Researcher: The target is a peroxiredoxin family protein from Telluribacter: MVKSLLLALIWIKAISISSAQDQSPRRIPANPFTVGTEAPSLVFNTIDGRTISLDHMKGEVIVLNFWNIGSKGREMERENMNKMSEKLKGQGVRFVAITMNGGEQLKYWLNKYPVKYEVLEKVDFMNYTGPNLFSFTCMPTTIVIDRDGRIRYNRCGAIASKEETTEFVELLSVK

The starting nanobody, numbered sequentially along its chain, is: QVQLQESGGGLVQAGGSLRLSCAASGNKYDFNAMGWYRQAPGKEREFVAAIFLNDFALYADSVKGRFTISRDNAKNTVYLQMNSLKPEDTAVYYCASGPNPYWGQGTQVTVSS

The predicted pose of the binder on its target:
């Protein structure tokens, strides 16, 4: 009887210690898109409390291009991404820019620095309360979801060098 | 790791002003955006304001014209100047950074009638 009670108390203390350690910082890569896995549902919360859902059509490649205004890396890649999106138009490849920026400020920015593909605005990257929580270590970030809904590419940083562009174009040019 | 420390909250009468500060420590070059969110009792956390690397600022409609977000890069600090405060601005205010979102512990702002 007494030994059983002592073991129970030791067990309770061990469980409590383990729970506290599990709440400690296990730093996981902030980007939830792991190459080779199935893509999560493409549902985004906006900074004004709306929900946006991207339909992923069967047989379609989706290029998710995450950025905010002010990123040097974004501006280094912007025209290159435009050219690729236009070249691949009608080939089952859909480019979608996703940004926290929005409203008149974004409209003004896009008049000066055009983006030639779909832009989802006001997407909240900073608040984890939404149905799809996206957290990234850098901007820009580019994710490719293949025709079967699997993550094929995950790039932290600009796609601007010759090597980076060649790799990306080969990925997107699958026929 | 990045640590965010808010300060400047307190009790103020309606029509008054407060300035919130958020000091960041750690790798400041990972921040594309910094901003403020708030949570009133019984409500969900909501966006207040954000500032980007080019000093572009975004504001929730409810605070436009009354709140100003700014950044001091030398101090790695973001500020929220809150003017013409209303009782409905009462909340815990949280500093956040993105795209890799870190959160501060929050600072209480209470606006009395």
């Amino acid at each position: 009887m007494v030994k059983s009670l002592l073991l129970a108390l030791i067990w309770i203390k061990a469980i409590s210690i383990s729970s506290a350690q599990d709440q400690s910082p296990r730093r996981i890569p902030a980007n939830p898109f792991t190459v080779g896995t199935e893509a999560p549902s493409l549902v985004f919360n906006t900074i004004d409390g709306r929900t946006i859902s991207l339909d992923h059509m069967k047989g379609e490649v989706i290029v998710l291009n995450f950025w905010n205004i002010g990123s040097k890396g974004r501006e280094m890649e912007r025209e290159n991404m435009n050219k690729m999106s236009e070249k691949l138009k009608g080939q089952g490849v859909r480019f979608v820019a996703i940004t926290m920026n929005g409203g008149e400020q974004l409209k003004y920015w896009l008049n000066k620095y055009p983006v030639k593909y779909e832009v989802l605005e006001k997407v909240d990257f900073m608040n984890y309360t939404g149905p799809n929580l996206f957290s990234f270590t850098c901007m820009p970030t580019t994710i490719v979801i293949d025709r079967d809904g699997r993550i094929r590419y995950n790039r932290c940083g600009a796609i601007a060098s010759k090597e980076e562009t060649t790799e990306f174009v080969e990925l997107l040019s699958v026929k | 790791q990045v640590q965010l420390q808010e300060s400047g909250g307190g009790l103020v009468q309606a029509g008054g002003s407060l300035r919130l500060s958020c000091a960041a420590s750690g790798n400041k070059y990972d921040f594309n955006a910094m901003g403020w969110y708030r949570q009133a009792p019984g409500k969900e956390r909501e966006f207040v304001a954000a500032i980007f690397l080019n000093d572009f600022a975004l504001y929730a409609d409810s605070v436009k014209g009354r709140f100003t977000i700014s950044r001091d890069n030398a101090k790695n600090t973001v500020y929220l100047q809150m003017n013409s405060l209303k009782p409905e601005d009462t909340a815990v205010y949280y500093c956040a950074s993105g795209p890799n979102p870190y959160w501060g512990q929050g600072t209480q702002v209470t606006v009395s009638s």

Modeller: Every effect here comes from comparing computed interfaces in predicted structures, and nothing is measured.

Researcher: What does Phe52→Tyr do in the binder's CDR2?

Modeller: It is predicted to weaken binding greatly. Phe52 lies against the target's Asn68, Met100 and Asn101, whereas the tyrosine design has no reliable placement. The only addition is a hydroxyl, so this site may lack room or a partner for a polar group.

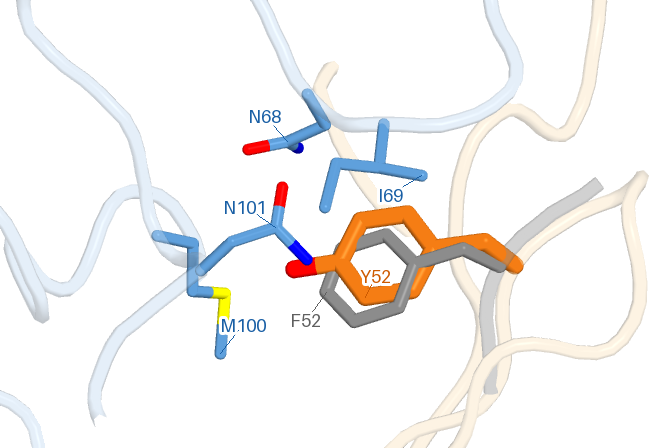
Phe52→Tyr overlaid on the parent's pose, with the old side chain gray, the new one orange, and target Asn68, Ile69, Met100 and Asn101 blue. Here and below, any dashes link polar atoms that lie close in one sampled model; the discussion ignores those that don't recur across predictions.

Researcher: And Leu53→Phe, next door?

Modeller: A large predicted loss. Leucine touches the target's Gly70, and with phenylalanine the binding mode becomes uncertain. A rigid ring may fit poorly so close to the target's backbone.

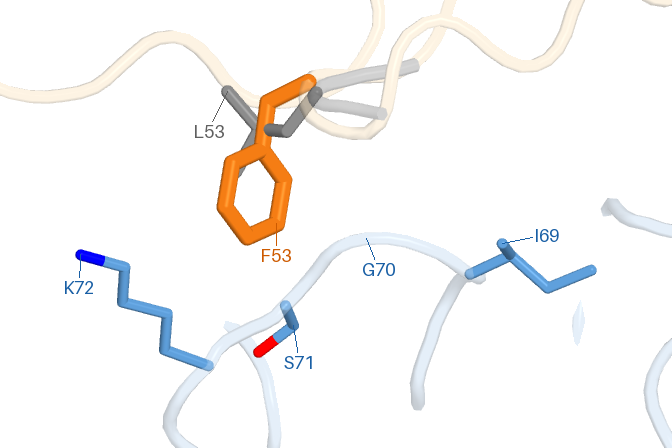
Leu53→Phe overlaid on the parent's pose, near target Ile69, Gly70, Ser71 and Lys72.

Researcher: What about Asn54→Tyr, also in CDR2?

Modeller: That is computed to be favorable, and this design becomes the parent. Asparagine reaches only the target's Gly70, while tyrosine adds Ile69 and the helix residue Trp109, plausibly covering more nonpolar surface. The binder shifts, giving up contacts from its Asn32 to target Met139 and from its Pro99 to target Phe136.

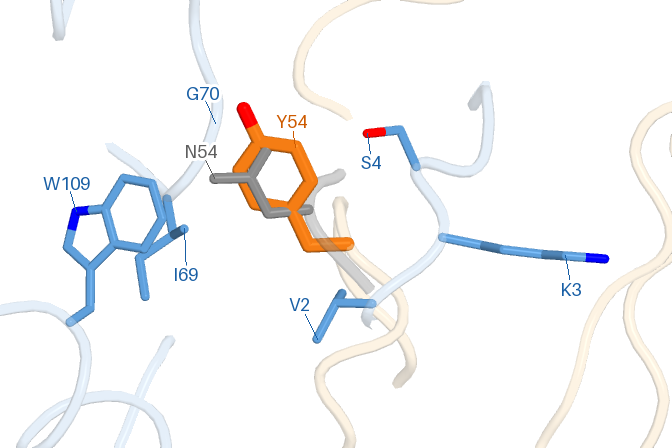
Asn54→Tyr with target residues including Ile69, Gly70 and Trp109.

Researcher: How does Phe52→Ser fare on that parent?

Modeller: It is computed to be strongly unfavorable. The parent's ring rests on target Met100 and Asn101, and the serine design cannot be placed with confidence. A small polar side chain probably leaves the methionine uncovered.

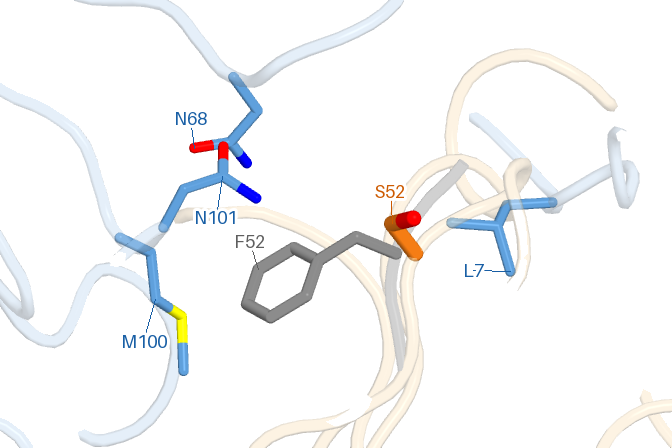
Phe52→Ser overlaid on the parent's pose, near target Asn68, Met100 and Asn101.

Researcher: What happens with Ala57→Gly in CDR2?

Modeller: Binding is predicted to weaken. The backbone hydrogen bond to target Gln105 survives, but the binder moves. Its Leu58 and Pro99 pick up target Met100 and Phe136, respectively, while its Tyr54 and Ala96 lose Ile69 and Met126. Glycine may make the loop too flexible.

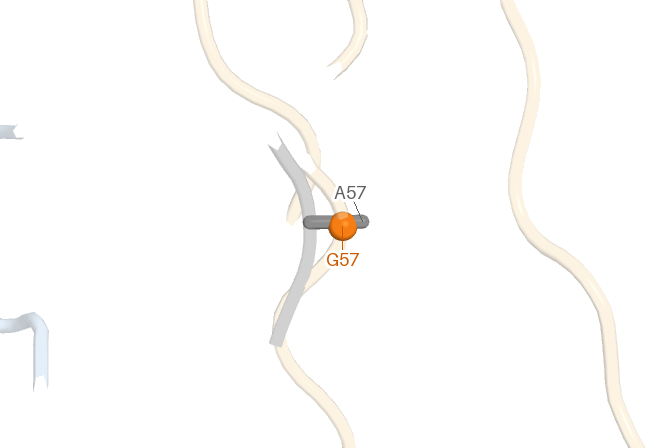
Ala57→Gly, with the parent overlaid on the new pose.

Researcher: And Ile51→Phe, at the start of that loop?

Modeller: The predicted loss is large, with no dependable pose. Ile51 makes no consistent contact with the target, so contacts don't explain this. The larger ring might disturb the nanobody's own packing beneath CDR2.

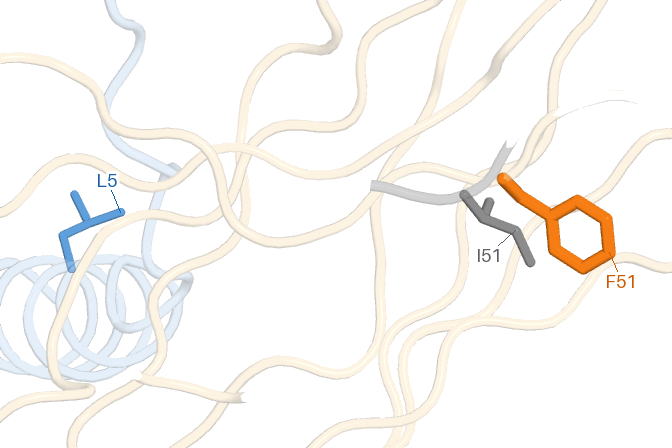
Ile51→Phe with target Leu5.

Researcher: What does Ser97→Arg do in CDR3?

Modeller: It is computed to be unfavorable. Either side chain only grazes target Met126, but the pose changes. Binder Tyr54 leaves target Ile69 and Trp109, and binder Ala96 leaves Met126, though Pro99 regains target Phe136. The cost seems to be indirect.

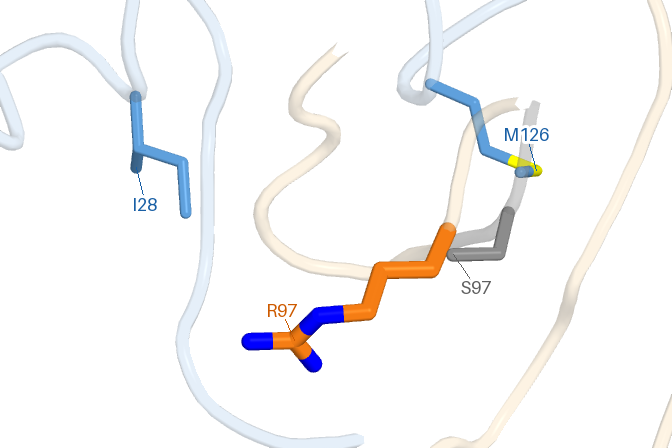
Ser97→Arg with target Ile28 and Met126.

Researcher: Back in CDR2, what about Ala57→Tyr?

Modeller: This is predicted to strengthen binding, and it is carried forward. The pose adjusts, the backbone hydrogen bond to target Gln105 remains, and tyrosine now also leans against that helix residue. Packing around an existing hydrogen bond may steady it, which would fit the predicted loss with glycine.

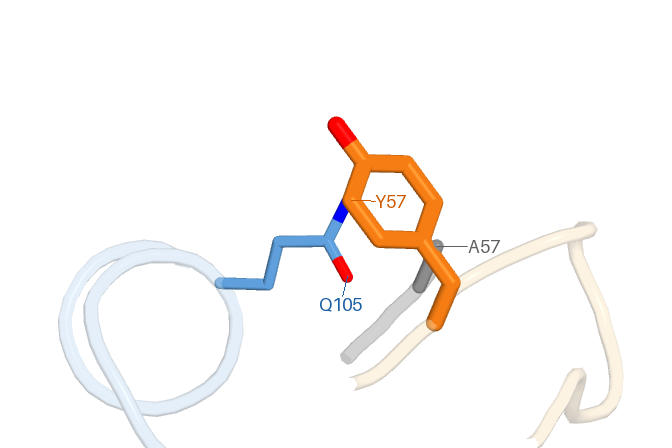
Ala57→Tyr with target Gln105.

Researcher: And Ala33→Leu in CDR1?

Modeller: A predicted gain, making this design the parent. Alanine only brushes target Asn68 and Met126, whereas leucine reaches Met100, Phe125 and Met126, apparently filling space over a hydrophobic patch. Binder Arg45 also gains a backbone hydrogen bond to target Asn127. In exchange, binder Asn32 loses a hydrogen bond to Asn68, and binder Leu58 and Pro99 part from target Asn101 and Cys138.

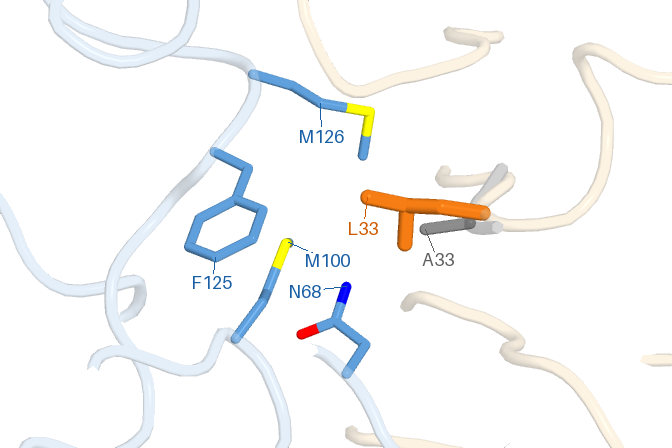
Ala33→Leu with target Asn68, Met100, Phe125 and Met126.

Researcher: How does Leu58→Tyr in CDR2 compare?

Modeller: It is predicted to weaken binding. Leucine touches target Ile47, Gly102 and Lys122, and tyrosine keeps only the first two. As the binder shifts, its Tyr54 loses target Trp109 while its Pro101 gains Tyr128. The ring may be too bulky to sit as leucine does.

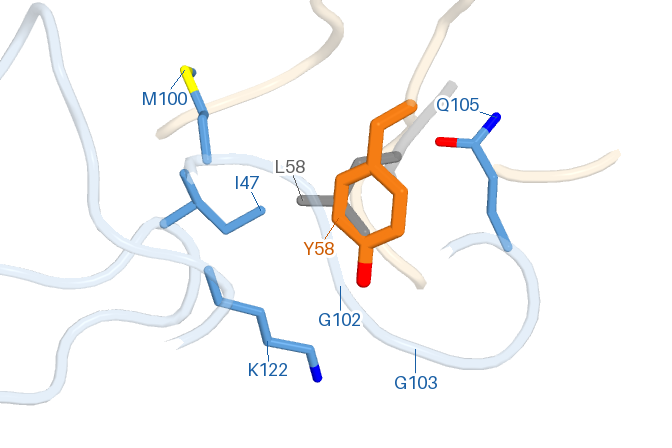
Leu58→Tyr with target residues including Ile47, Gly102 and Lys122.

Researcher: What about Tyr54→Ile?

Modeller: That is computed to be highly unfavorable. Tyrosine spans target Gly70 and Trp109 in the parent, but the isoleucine design has no trustworthy pose. Being hydrophobic appears insufficient here.

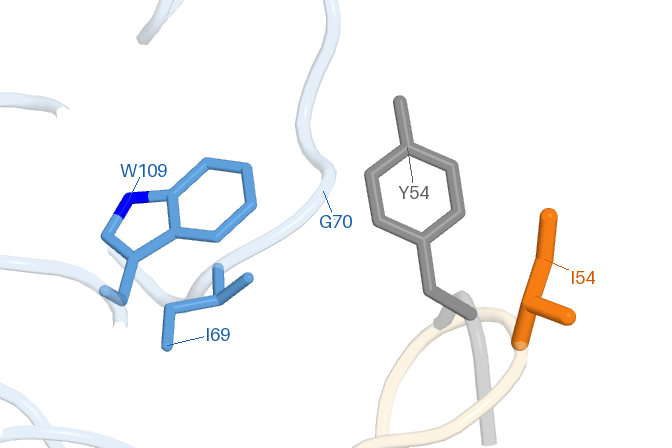
Tyr54→Ile overlaid on the parent's pose, near target Ile69, Gly70 and Trp109.

Researcher: And Tyr54→His?

Modeller: Again a large predicted loss, with the placement uncertain. The smaller, more polar ring may not bridge Gly70 and Trp109. Still, the starting design docks with asparagine here, so reach alone doesn't explain the size of either loss.

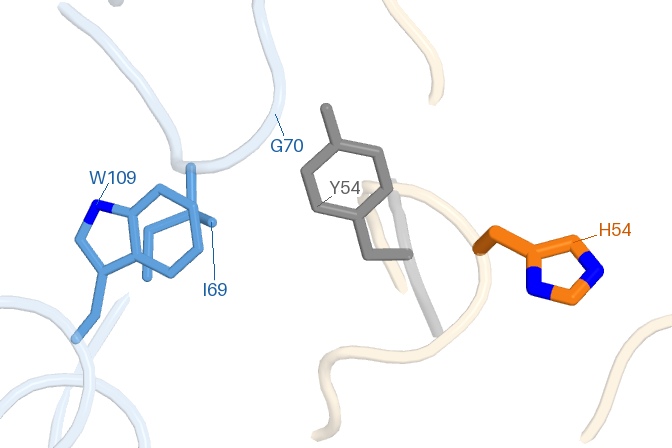
Tyr54→His overlaid on the parent's pose, near target Ile69, Gly70 and Trp109.

Researcher: What does Phe52→Val do?

Modeller: Predicted binding weakens. Phenylalanine's contacts with target Asn68, Met100 and Asn101 give way to valine's with Ile69 and Trp109. In the shifted pose, binder Tyr54 loses Gly70 and Trp109, and binder Tyr57 loses its hydrogen bond to Gln105. Taken with tyrosine and serine, this suggests that the site prefers both phenylalanine's size and its nonpolar character.

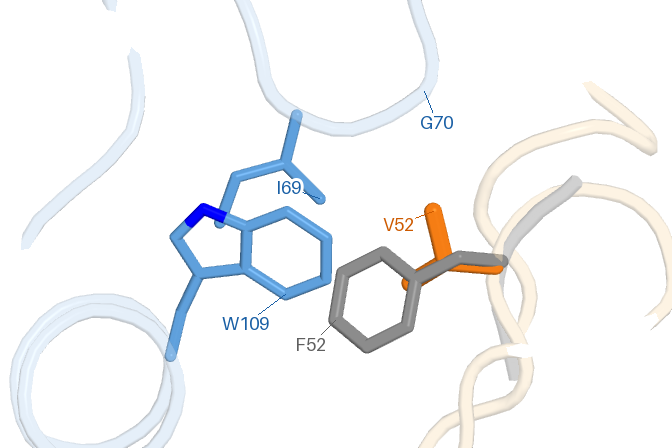
Phe52→Val, with the parent overlaid on the new pose, near target Ile69, Gly70 and Trp109.

Researcher: How about Pro101→Thr in CDR3?

Modeller: Predicted binding is essentially unchanged, and the parent stays. Threonine touches target Met126 as proline does. Binder Trp103 loses its contact with that methionine, at little apparent cost.

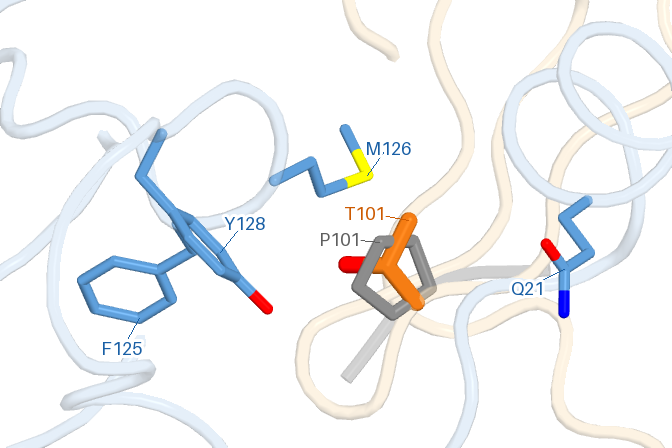
Pro101→Thr with target residues including Phe125, Met126 and Tyr128.

Researcher: And Phe56→Met in CDR2?

Modeller: It is computed to be about neutral and is not kept. Methionine meets the same target residues, Ile69, Gln105 and Trp109, so a flexible nonpolar chain can seemingly stand in for the ring. Elsewhere, binder Leu58 and Trp103 lose touch with target Ile47 and Met126.

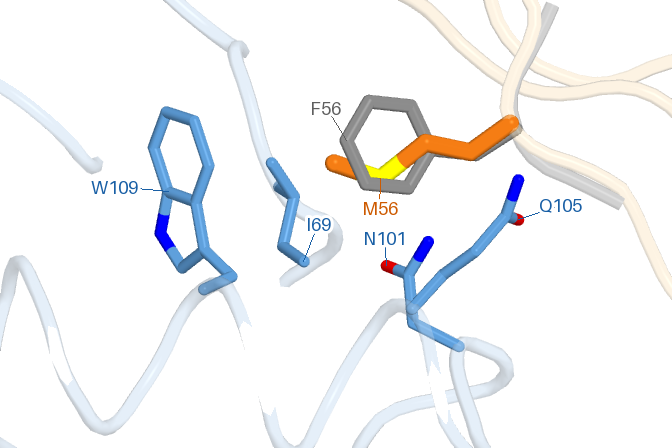
Phe56→Met with target Ile69, Asn101, Gln105 and Trp109.

Researcher: What happens with Pro99→Met in CDR3?

Modeller: Binding is predicted to weaken sharply. Proline nestles against target Phe125, Phe136 and Met139, while methionine yields no convincing complex. Proline's compact shape and its restraint on the backbone may both matter.

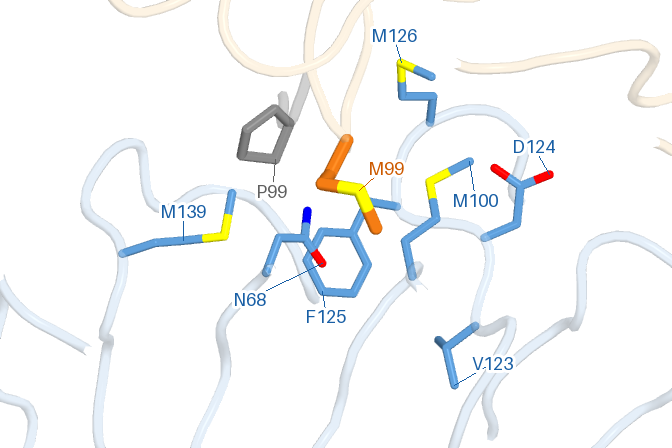
Pro99→Met overlaid on the parent's pose, near target residues including Phe125, Met126 and Met139.

Researcher: And Leu58→Arg in CDR2?

Modeller: A large predicted loss. Leucine lies against target Ile47, Gly102 and Lys122, and no reliable pose emerges with arginine. A long, positively charged side chain probably suits neither the nonpolar isoleucine nor the like-charged lysine.

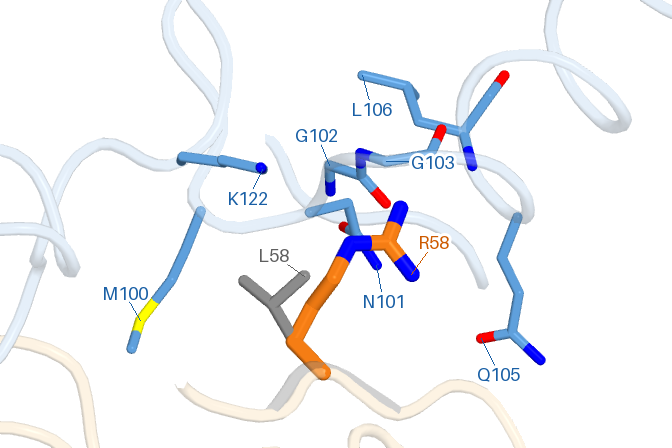
Leu58→Arg overlaid on the parent's pose, near target residues including Met100, Gly102 and Lys122.

Researcher: Which design is best overall?

Modeller: Ala33→Leu/Asn54→Tyr/Ala57→Tyr, a large predicted gain over the start, with a confidently modelled interface. Its sequence is: QVQLQESGGGLVQAGGSLRLSCAASGNKYDFNLMGWYRQAPGKEREFVAAIFLYDFYLYADSVKGRFTISRDNAKNTVYLQMNSLKPEDTAVYYCASGPNPYWGQGTQVTVSS

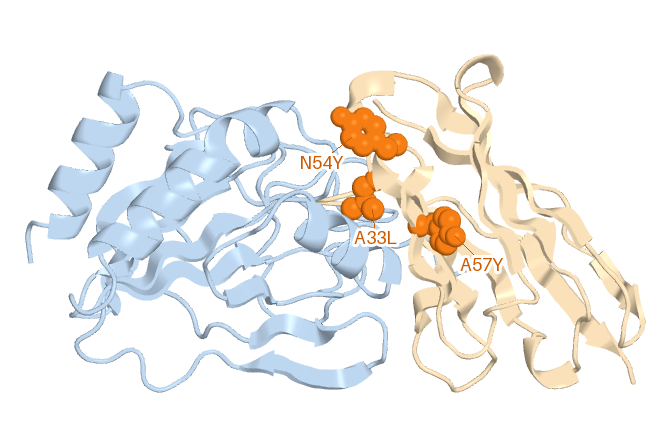
The whole final complex, with the target pale blue, the binder pale orange, and side chains that differ from the start as orange spheres.

Researcher: So what does this target want from a binder?

Modeller: The predictions favor closely fitted nonpolar and aromatic side chains over a site made mostly of loops. In the binder's CDR2, that means Phe52 against target Met100, Tyr54 across Gly70 and Trp109, and Tyr57 on Gln105, with leucines at 53 and 58. Binder Leu33 and Pro99 cover the target's methionines and phenylalanines around Phe125.

Unedited binder residues complete the modelled interface, though no design isolates their contributions. In the framework, Tyr37 and Arg45 form hydrogen bonds to target Asp124 and Asn127, while Phe47 and Trp103 add packing. In CDR3, Asn100 pairs its backbone with that of target Phe134.

Methionine at binder position 56 and threonine at 101 appear tolerated. The predictions disfavor smaller or more polar residues at 52, isoleucine or histidine at 54, glycine at 57, methionine at 99, aromatic rings at 51, 53 and 58, and arginine at 58 or 97.